Q: How does a small helical protein grip a surface crowded with arginines and lysines, yet broken by an aspartate, an exposed phenylalanine and a strand with backbone groups to satisfy? That is the problem at this site on bacterial ribosomal RNA small subunit methyltransferase I.

The target sequence is: MGKLYLVATPIGNLEDISLRALRVLQEVHMVACEDTRHTQVLLRKHEIRAKHLTSYTEFNHRRKSAELVGQLDRGWDVALVTDAGTPGLSDPGEQLVKAAIAAGHEVVPIPGPAAAIAALVASGLPTREFTFVGFPEKKSGARRRELERLLADARTVVIYESPYRVGDLLADLAAVAPDARVAVARELTKLHEEIVRGTASEVAAHYASGRPKGEITVVVAPSKNAGERDDREPEPGSER

The starting minibinder is: MTEEEKEELRKILEKYMDELYKMKKETMADFRFVRDNGGDSGEAERILELLADIYEFIDKVNQKLFKLAYE

Backbone model:
Amino acid sequence: MGKLYLVATPIGNLEDISLRALRVLQEVHMVACEDTRHTQVLLRKHEIRAKHLTSYTEFNHRRKSAELVGQLDRGWDVALVTDAGTPGLSDPGEQLVKAAIAAGHEVVPIPGPAAAIAALVASGLPTREFTFVGFPEKKSGARRRELERLLADARTVVIYESPYRVGDLLADLAAVAPDARVAVARELTKLHEEIVRGTASEVAAHYASGRPKGEITVVVAPSKNAGERDDREPEPGSER
Amino acid sequence: MTEEEKEELRKILEKYMDELYKMKKETMADFRFVRDNGGDSGEAERILELLADIYEFIDKVNQKLFKLAYE
């Protein structure tokens, strides 16, 4: 009757790991992670001696899901971590979660850092409804079609991107929706964290000549219109 | 096993781990190249299987390193 723990880890600042995450990582029989060397840095920093450490990646999840479910079947508790943030979000952890549920195991989320959520709440853009995309299409034509589809709603969109591609992403966004409201969050939780806000055109210009470093989260809302959901209560007399 | 013998084995295993990480990096690059250049989908799948084998070896070496450190 083993449990699968989904343990959120820091996205750049080791202080952001929760006390409960530390206890779970110390107590489980197995820690599954994307890169065992990377995860060992975190564990050693907090003096955690994992009993077993194994990889679980986009490249081996087919083989490893069956193996890890087998460990759960034998009564082992397994903690899944990712290189940074919340496992199962834009990574292969979703497959392990599905396999564990299908085999009848309890899945226990240990809350913690998520760059998408941190960027969203710090963006100043509407948060009531949003679409998280992960990493967008790499080729400009496909990416523009994706952005058009996403911005057709009145919802905020949250996008992860590499520092090397963010300039191209912002250029495409400016081409599709020059007046969209944008916040670009860079290096969240780190010494040089930065949030640049403006229209898609303004932010694209800002990043046209830079060489940004670190992981990027882009938060986008359409330009304001009648469909934006800022109102939390119905108007007087609207009940029927 | 003496502490000196443990330390010698640890150094050997860390050297193997370094080579496995090199192989992983190179194999990932090969996979991405084949996938991104419209290559044979069967070739990309075979490289993906090789990556899975490399991760399996990494896991086995890691288990031995943990045994030396904690048992």

A: It has to match charge, hydrogen bonds and nonpolar surface together. Each trial makes one or more swaps in the best design so far, the incumbent, and is compared with it. All structures and changes in binding here are predictions, with no measurement behind them.

Q: The binder's Asp59, on helix 2, hydrogen-bonds to the target's Thr54 and Ser55, including the Ser55 backbone, and forms a salt bridge with its Lys64. What does D59Q do?

A: It is predicted to be strongly deleterious. No reliable pose emerges, so the new contacts are unknown. Glutamine is longer and uncharged, and either difference could upset that network.

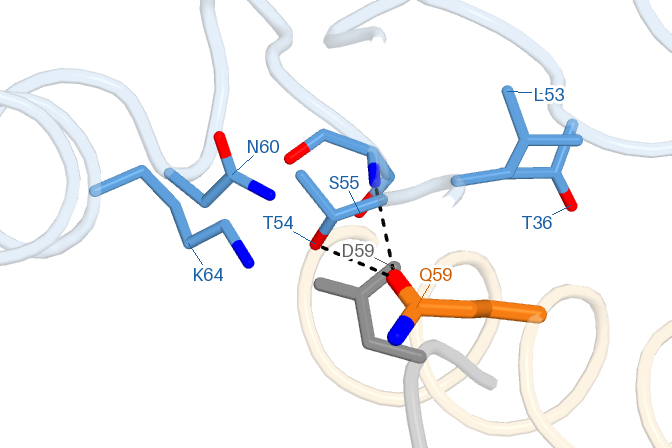
D59Q beside target Thr54, Ser55 and Lys64, with the old side chain gray, the new one orange and target residues blue. Dashes in these pictures mark polar contacts in a single prediction; the text goes by what most predictions agree on, which may be fewer bonds.

Q: The binder's Gln63 only grazes the target's His52 and Leu53. How about Q63H?

A: The prediction is neutral, and the incumbent stays. Histidine brushes target His52, while binder Glu45 loses its salt bridge to target Arg62. One marginal contact seems to replace another.

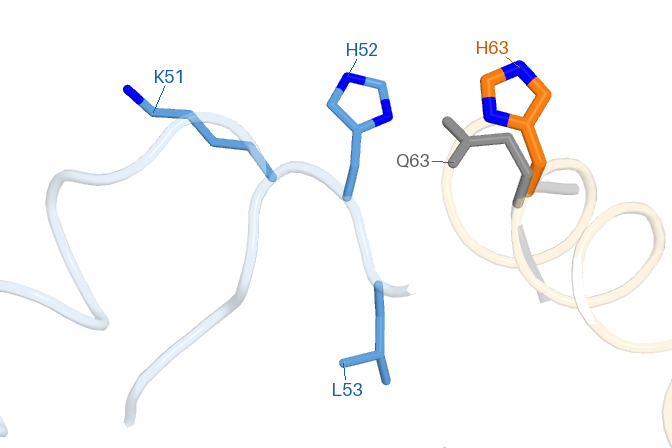
Q63H near target Lys51, His52 and Leu53.

Q: On helix 1, the binder's Tyr21 lies against target Asp35 and Arg37, hydrogen-bonding to Asp35, Thr36 and the Arg37 backbone. What happens with Y21W?

A: It comes out behind in the prediction, with no dependable placement. Tryptophan is aromatic too, but is bulkier and lacks the hydroxyl, so it probably cannot reproduce those bonds.

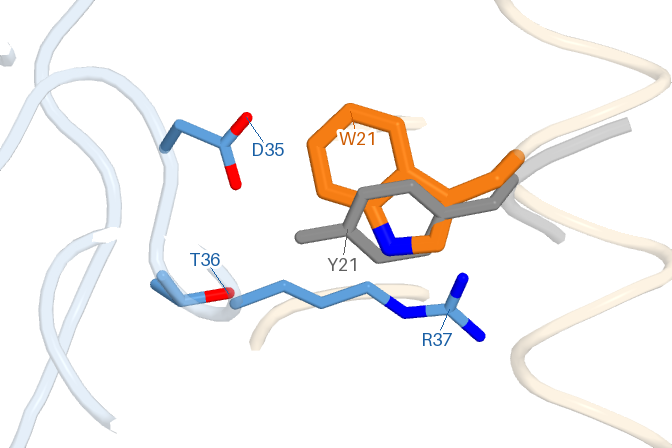
Y21W with target Asp35, Thr36 and Arg37.

Q: What if D59S shortens the binder side chain that meets target Thr54, Ser55 and Lys64?

A: That falls far behind in the prediction, and the pose is uncertain. Serine can hydrogen-bond, but presumably lacks the reach and charge to stand in for a carboxylate.

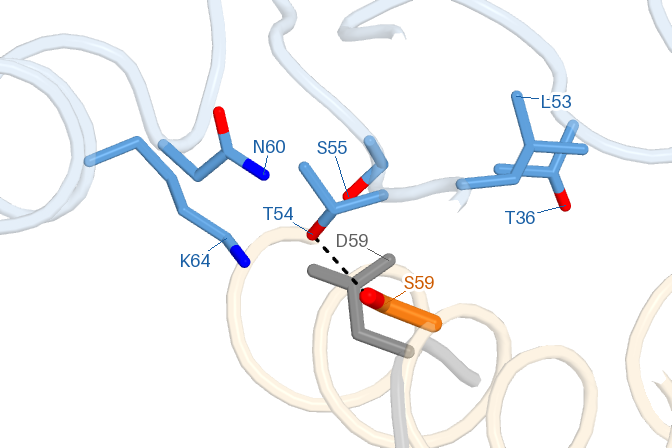
D59S with target Thr54, Ser55 and Lys64.

Q: And Q63T, where the binder's glutamine skims target His52 and Leu53?

A: It is predicted to be neutral and is not kept. Threonine makes no consistent contact, suggesting that this side chain contributes little in the starting design.

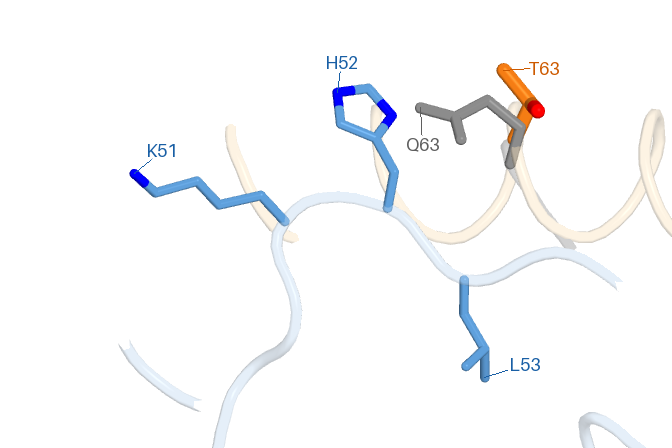
Q63T alongside target Lys51, His52 and Leu53.

Q: The binder's Glu14 pairs with target Arg37, and its Tyr55 rests on target Thr57, Phe59 and Asn60. How do E14Q and Y55V fare together?

A: The pair is predicted to be deleterious and yields no trustworthy pose. Losing a charge or a broad ring could each matter, and this trial cannot separate them.

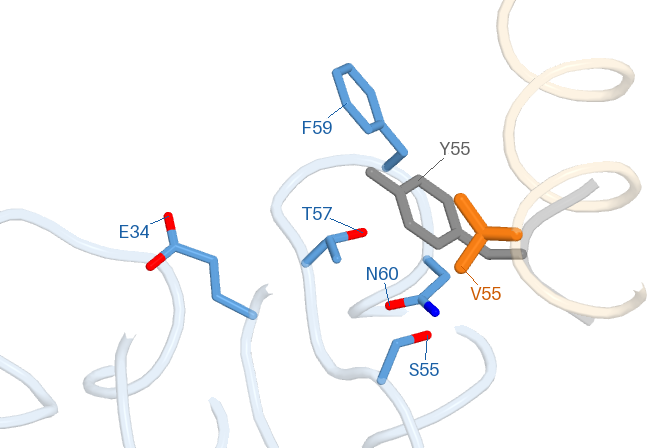
Y55V facing target Thr57, Phe59 and Asn60.

Q: The binder's Asp18 also forms a salt bridge with target Arg37. What about D18L with D59N, at the contact with target Thr54, Ser55 and Lys64?

A: The prediction puts them far behind, without a settled pose. Both swaps remove a negative charge facing a positive one, a plausible cause. Asparagine nearly preserves aspartate's shape, but its own effect is not isolated.

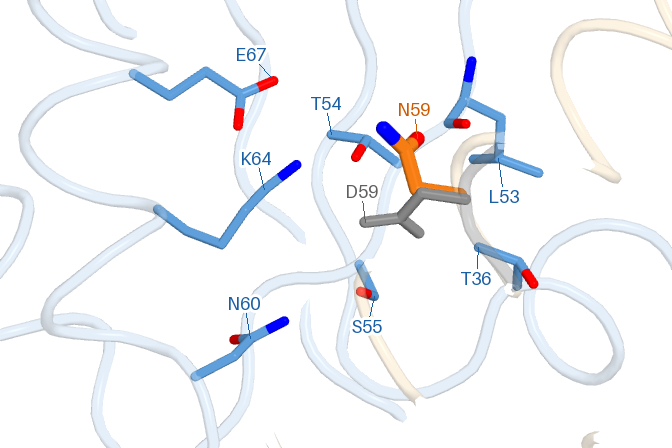
D59N, laid onto the earlier design's pose, near target Thr54, Ser55 and Lys64.

Q: The binder's Tyr70 leans on target Arg49. What comes of Y70F?

A: It comes out level in the prediction, so tyrosine stays. Phenylalanine touches that arginine only lightly, and the hydroxyl appears dispensable in this design.

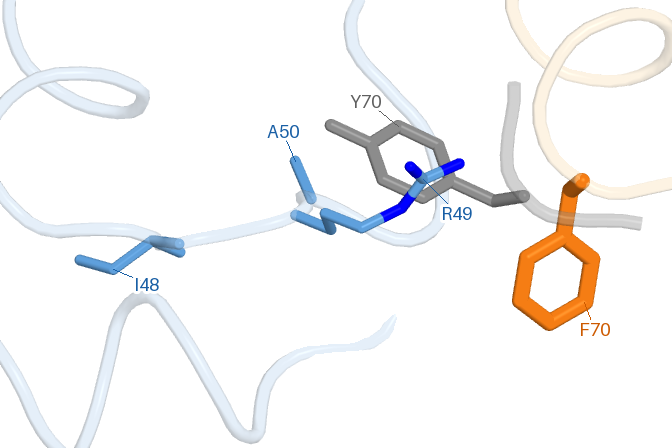
Y70F beside target Ile48, Arg49 and Ala50.

Q: Y21S puts a serine where the binder's tyrosine meets target Asp35, Thr36 and Arg37. What is the result?

A: The swap is predicted to be deleterious, leaving the pose unresolved. A hydroxyl alone seems insufficient, probably because the ring both supplies packing and carries it out to its partners.

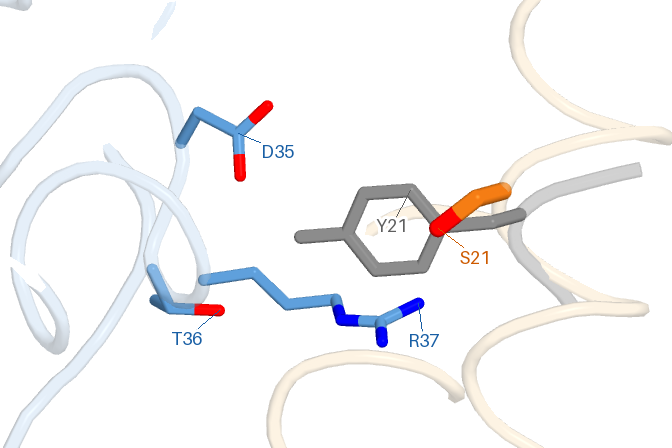
Y21S near target Asp35, Thr36 and Arg37.

Q: The binder's Phe31 sits against the target's Phe59. How does F31Y compare?

A: It is neutral in the prediction and is not carried forward. Tyrosine keeps the same contact, so the ring likely does the work either way.

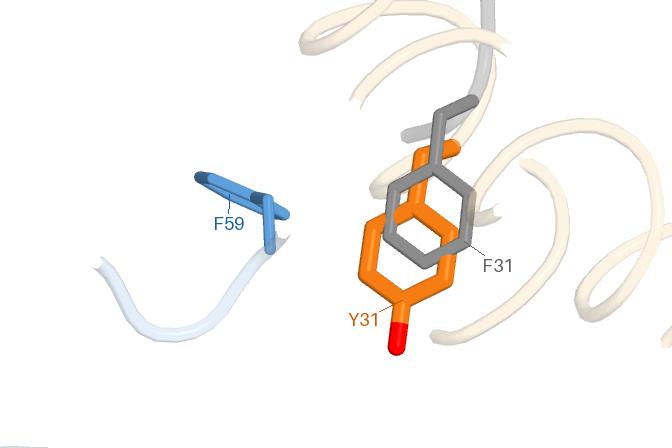
F31Y next to target Phe59.

Q: What about Y55N, replacing the binder ring that covers target Thr57, Phe59 and Asn60?

A: This is predicted to be highly deleterious, and no pose can be trusted. As a lone swap it implicates the tyrosine directly, whose broad surface a small amide probably cannot replace.

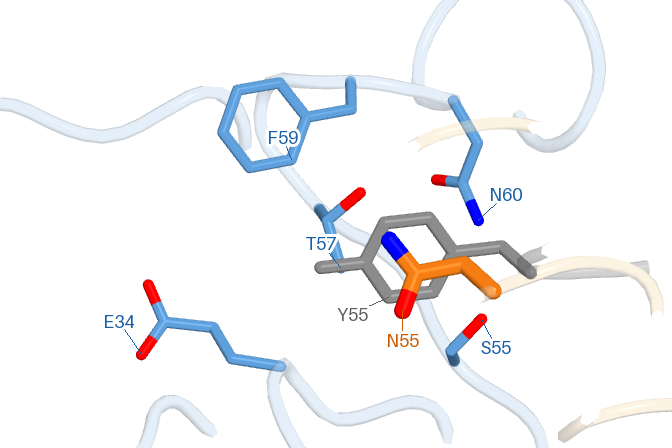
Y55N opposite target Thr57, Phe59 and Asn60.

Q: The binder's Phe66 lies on target Lys51 and His52. What if F66M accompanies Y21R, at the contact with target Asp35, Thr36 and Arg37?

A: Together they come out behind in the prediction, with no clear placement. The new arginine might be repelled by target Arg37, though the methionine's share is unknown.

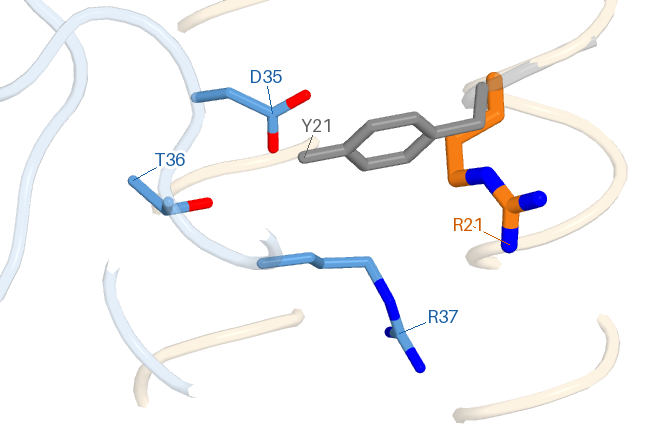
Y21R beside target Asp35, Thr36 and Arg37.

Q: And F66L alone, removing that ring from target Lys51 and His52?

A: It is predicted to be strongly beneficial and becomes the incumbent. Leucine only brushes target Gln40, Ala50 and Leu53, but binder Gln63 gains a hydrogen bond to the target's Lys51 backbone, and binder Tyr70 gains one to its Ala50 backbone. The smaller side chain may let this end of the helix settle closer, so that the benefit comes through its neighbours.

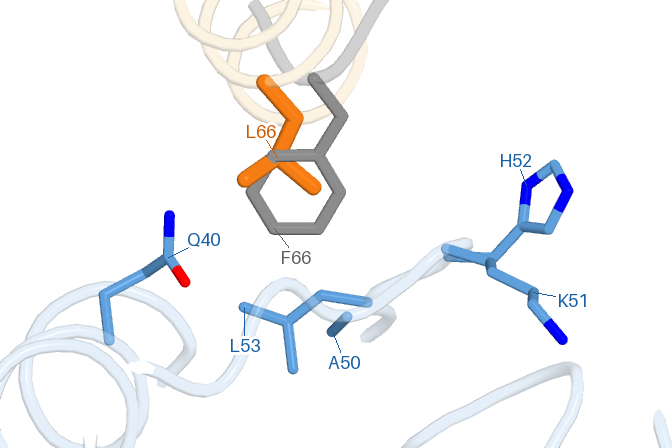
F66L among target Gln40, Ala50, Lys51, His52 and Leu53.

Q: The target's Phe59 is grazed by binder Arg32 and pressed by binder Leu48. What do R32F and L48I do?

A: They come out ahead in the prediction, and both join F66L in the incumbent. Phe32 still only grazes that ring, Ile48 still presses on it, and binder Tyr55 loses contact with target Asn60. These contacts do not explain the gain, and neither swap can be credited alone.

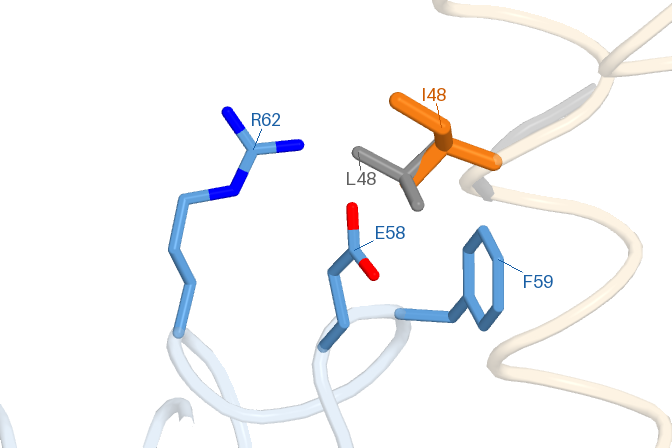
L48I near target Glu58, Phe59 and Arg62.

Q: The binder's Met17 now just skims target Arg37, and its Glu19 has no lasting target contact. How about M17E with E19G?

A: The combination is predicted to be neutral, so the incumbent stands. Glu17 lies against target Arg37 and forms a salt bridge, while binder Glu14 loses its own. Gly19 stays out of contact, and binder Asn62 gains packing on target Thr36. One bridge may simply replace another, or glycine's poor helix propensity may offset a gain.

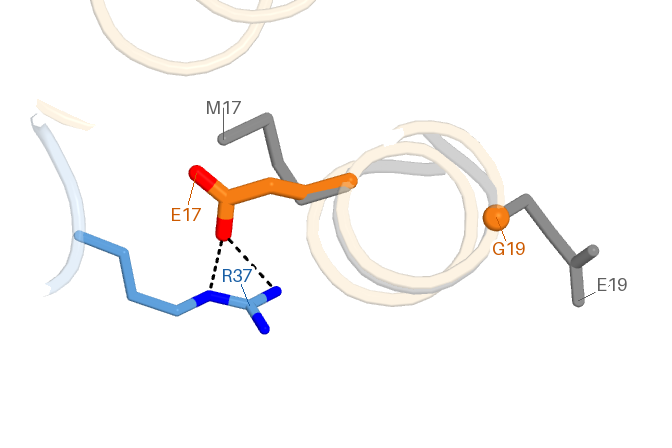
M17E and E19G with target Arg37.

Q: The incumbent's Tyr21 bonds to target Asp35 and the Arg37 backbone, and its Gln63 to the target's Lys51 backbone. What follows from Y21N with Q63L?

A: They land far behind in the prediction. Asn21 scarcely reaches target Arg37, and Leu63 merely brushes target His52. Binder Tyr55 regains target Asn60, but binder Asp18 and Lys24 lose their salt bridges, and binder Glu49 its backbone hydrogen bond with target Arg63. Both swaps remove hydrogen bonds, and together they seem to loosen the wider interface.

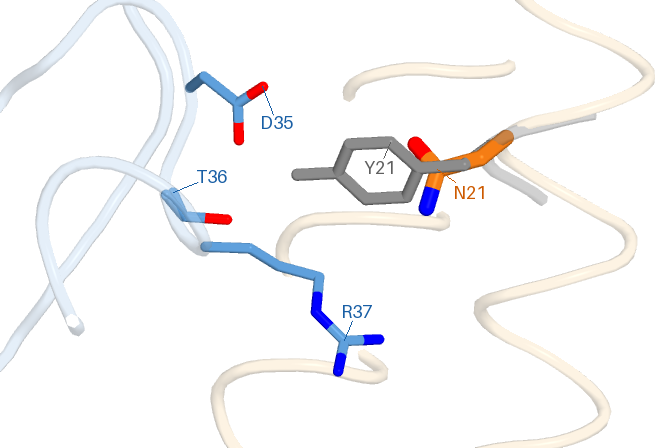
Y21N facing target Asp35, Thr36 and Arg37.

Q: The binder's Tyr70 now rests on target Arg49 and Ala50, bonding to the latter's backbone. What about Y70L with Y21W, at the contact with target Asp35 and Arg37?

A: The predicted effect is deleterious. Trp21 keeps the packing without the hydrogen bonds, Leu70 makes no stable contact, and binder Glu14 and Lys24 lose their salt bridges. This fits the earlier Y21W trial, so the cost of Y70L itself is unclear.

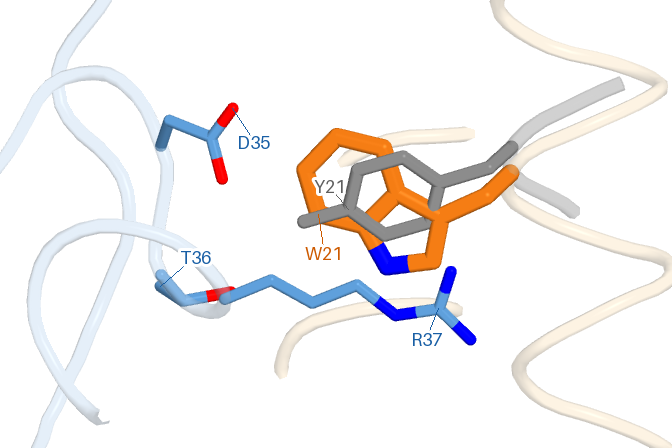
Y21W against target Asp35, Thr36 and Arg37.

Q: D59E lengthens the binder aspartate that engages target Thr54, Ser55 and Lys64. How does it fare?

A: It comes out far behind in the prediction. Glutamate holds on to target Thr54 and Lys64 but loses Ser55. Binder Gln63 shifts its bond from the target's Lys51 backbone to that of Leu53, binder Tyr70 loses its backbone bond, and binder Glu14 its salt bridge. Charge alone appears insufficient, and the extra methylene probably displaces the helix.

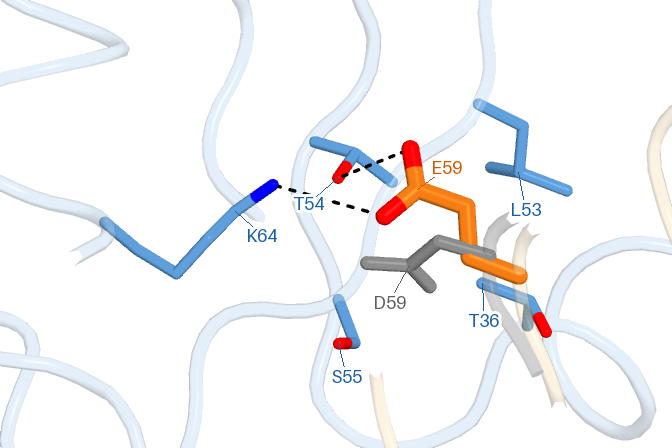
D59E alongside target Thr54, Ser55 and Lys64.

Q: Which design is best overall?

A: The one carrying R32F, L48I and F66L, which is far ahead of the start in the prediction and has a confidently modelled interface.

Its sequence is: MTEEEKEELRKILEKYMDELYKMKKETMADFFFVRDNGGDSGEAERIIELLADIYEFIDKVNQKLLKLAYE

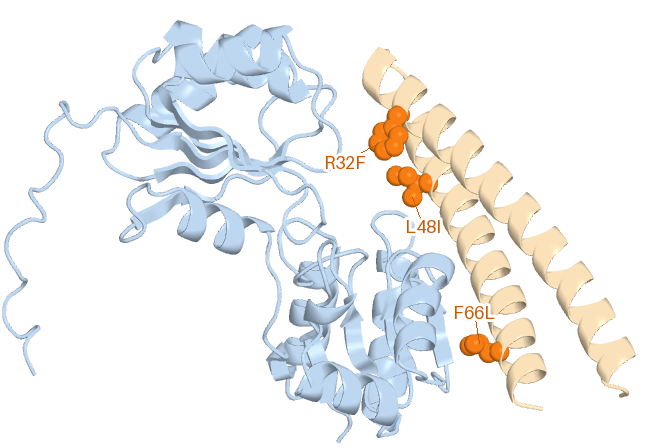
The whole final complex, with the target pale blue, the binder pale orange and the side chains changed by R32F, L48I and F66L as orange spheres.

Q: So what does this target want from a binder?

A: The predictions favor aspartate at binder position 59, with the length and charge to meet target Thr54, Ser55 and Lys64. They favor tyrosine at 21, combining packing and hydrogen bonds at target Asp35 and Arg37, and tyrosine at 55, covering target Thr57 and Phe59. Nonpolar binder residues at 28, 31, 48 and 51 surround that phenylalanine, while acidic ones face target Arg37, Arg62 and Arg63.

They also favor leucine over phenylalanine at binder position 66, apparently letting Gln63 and Tyr70 reach the target backbone, and Phe32 with Ile48 as a pair. Binder positions 63 and 70 tolerate swaps before those bonds form, but may not afterwards. What the predictions discourage is replacing the binder's Asp59, even with glutamate, exchanging its Tyr21 for something smaller or bulkier, and shrinking its Tyr55.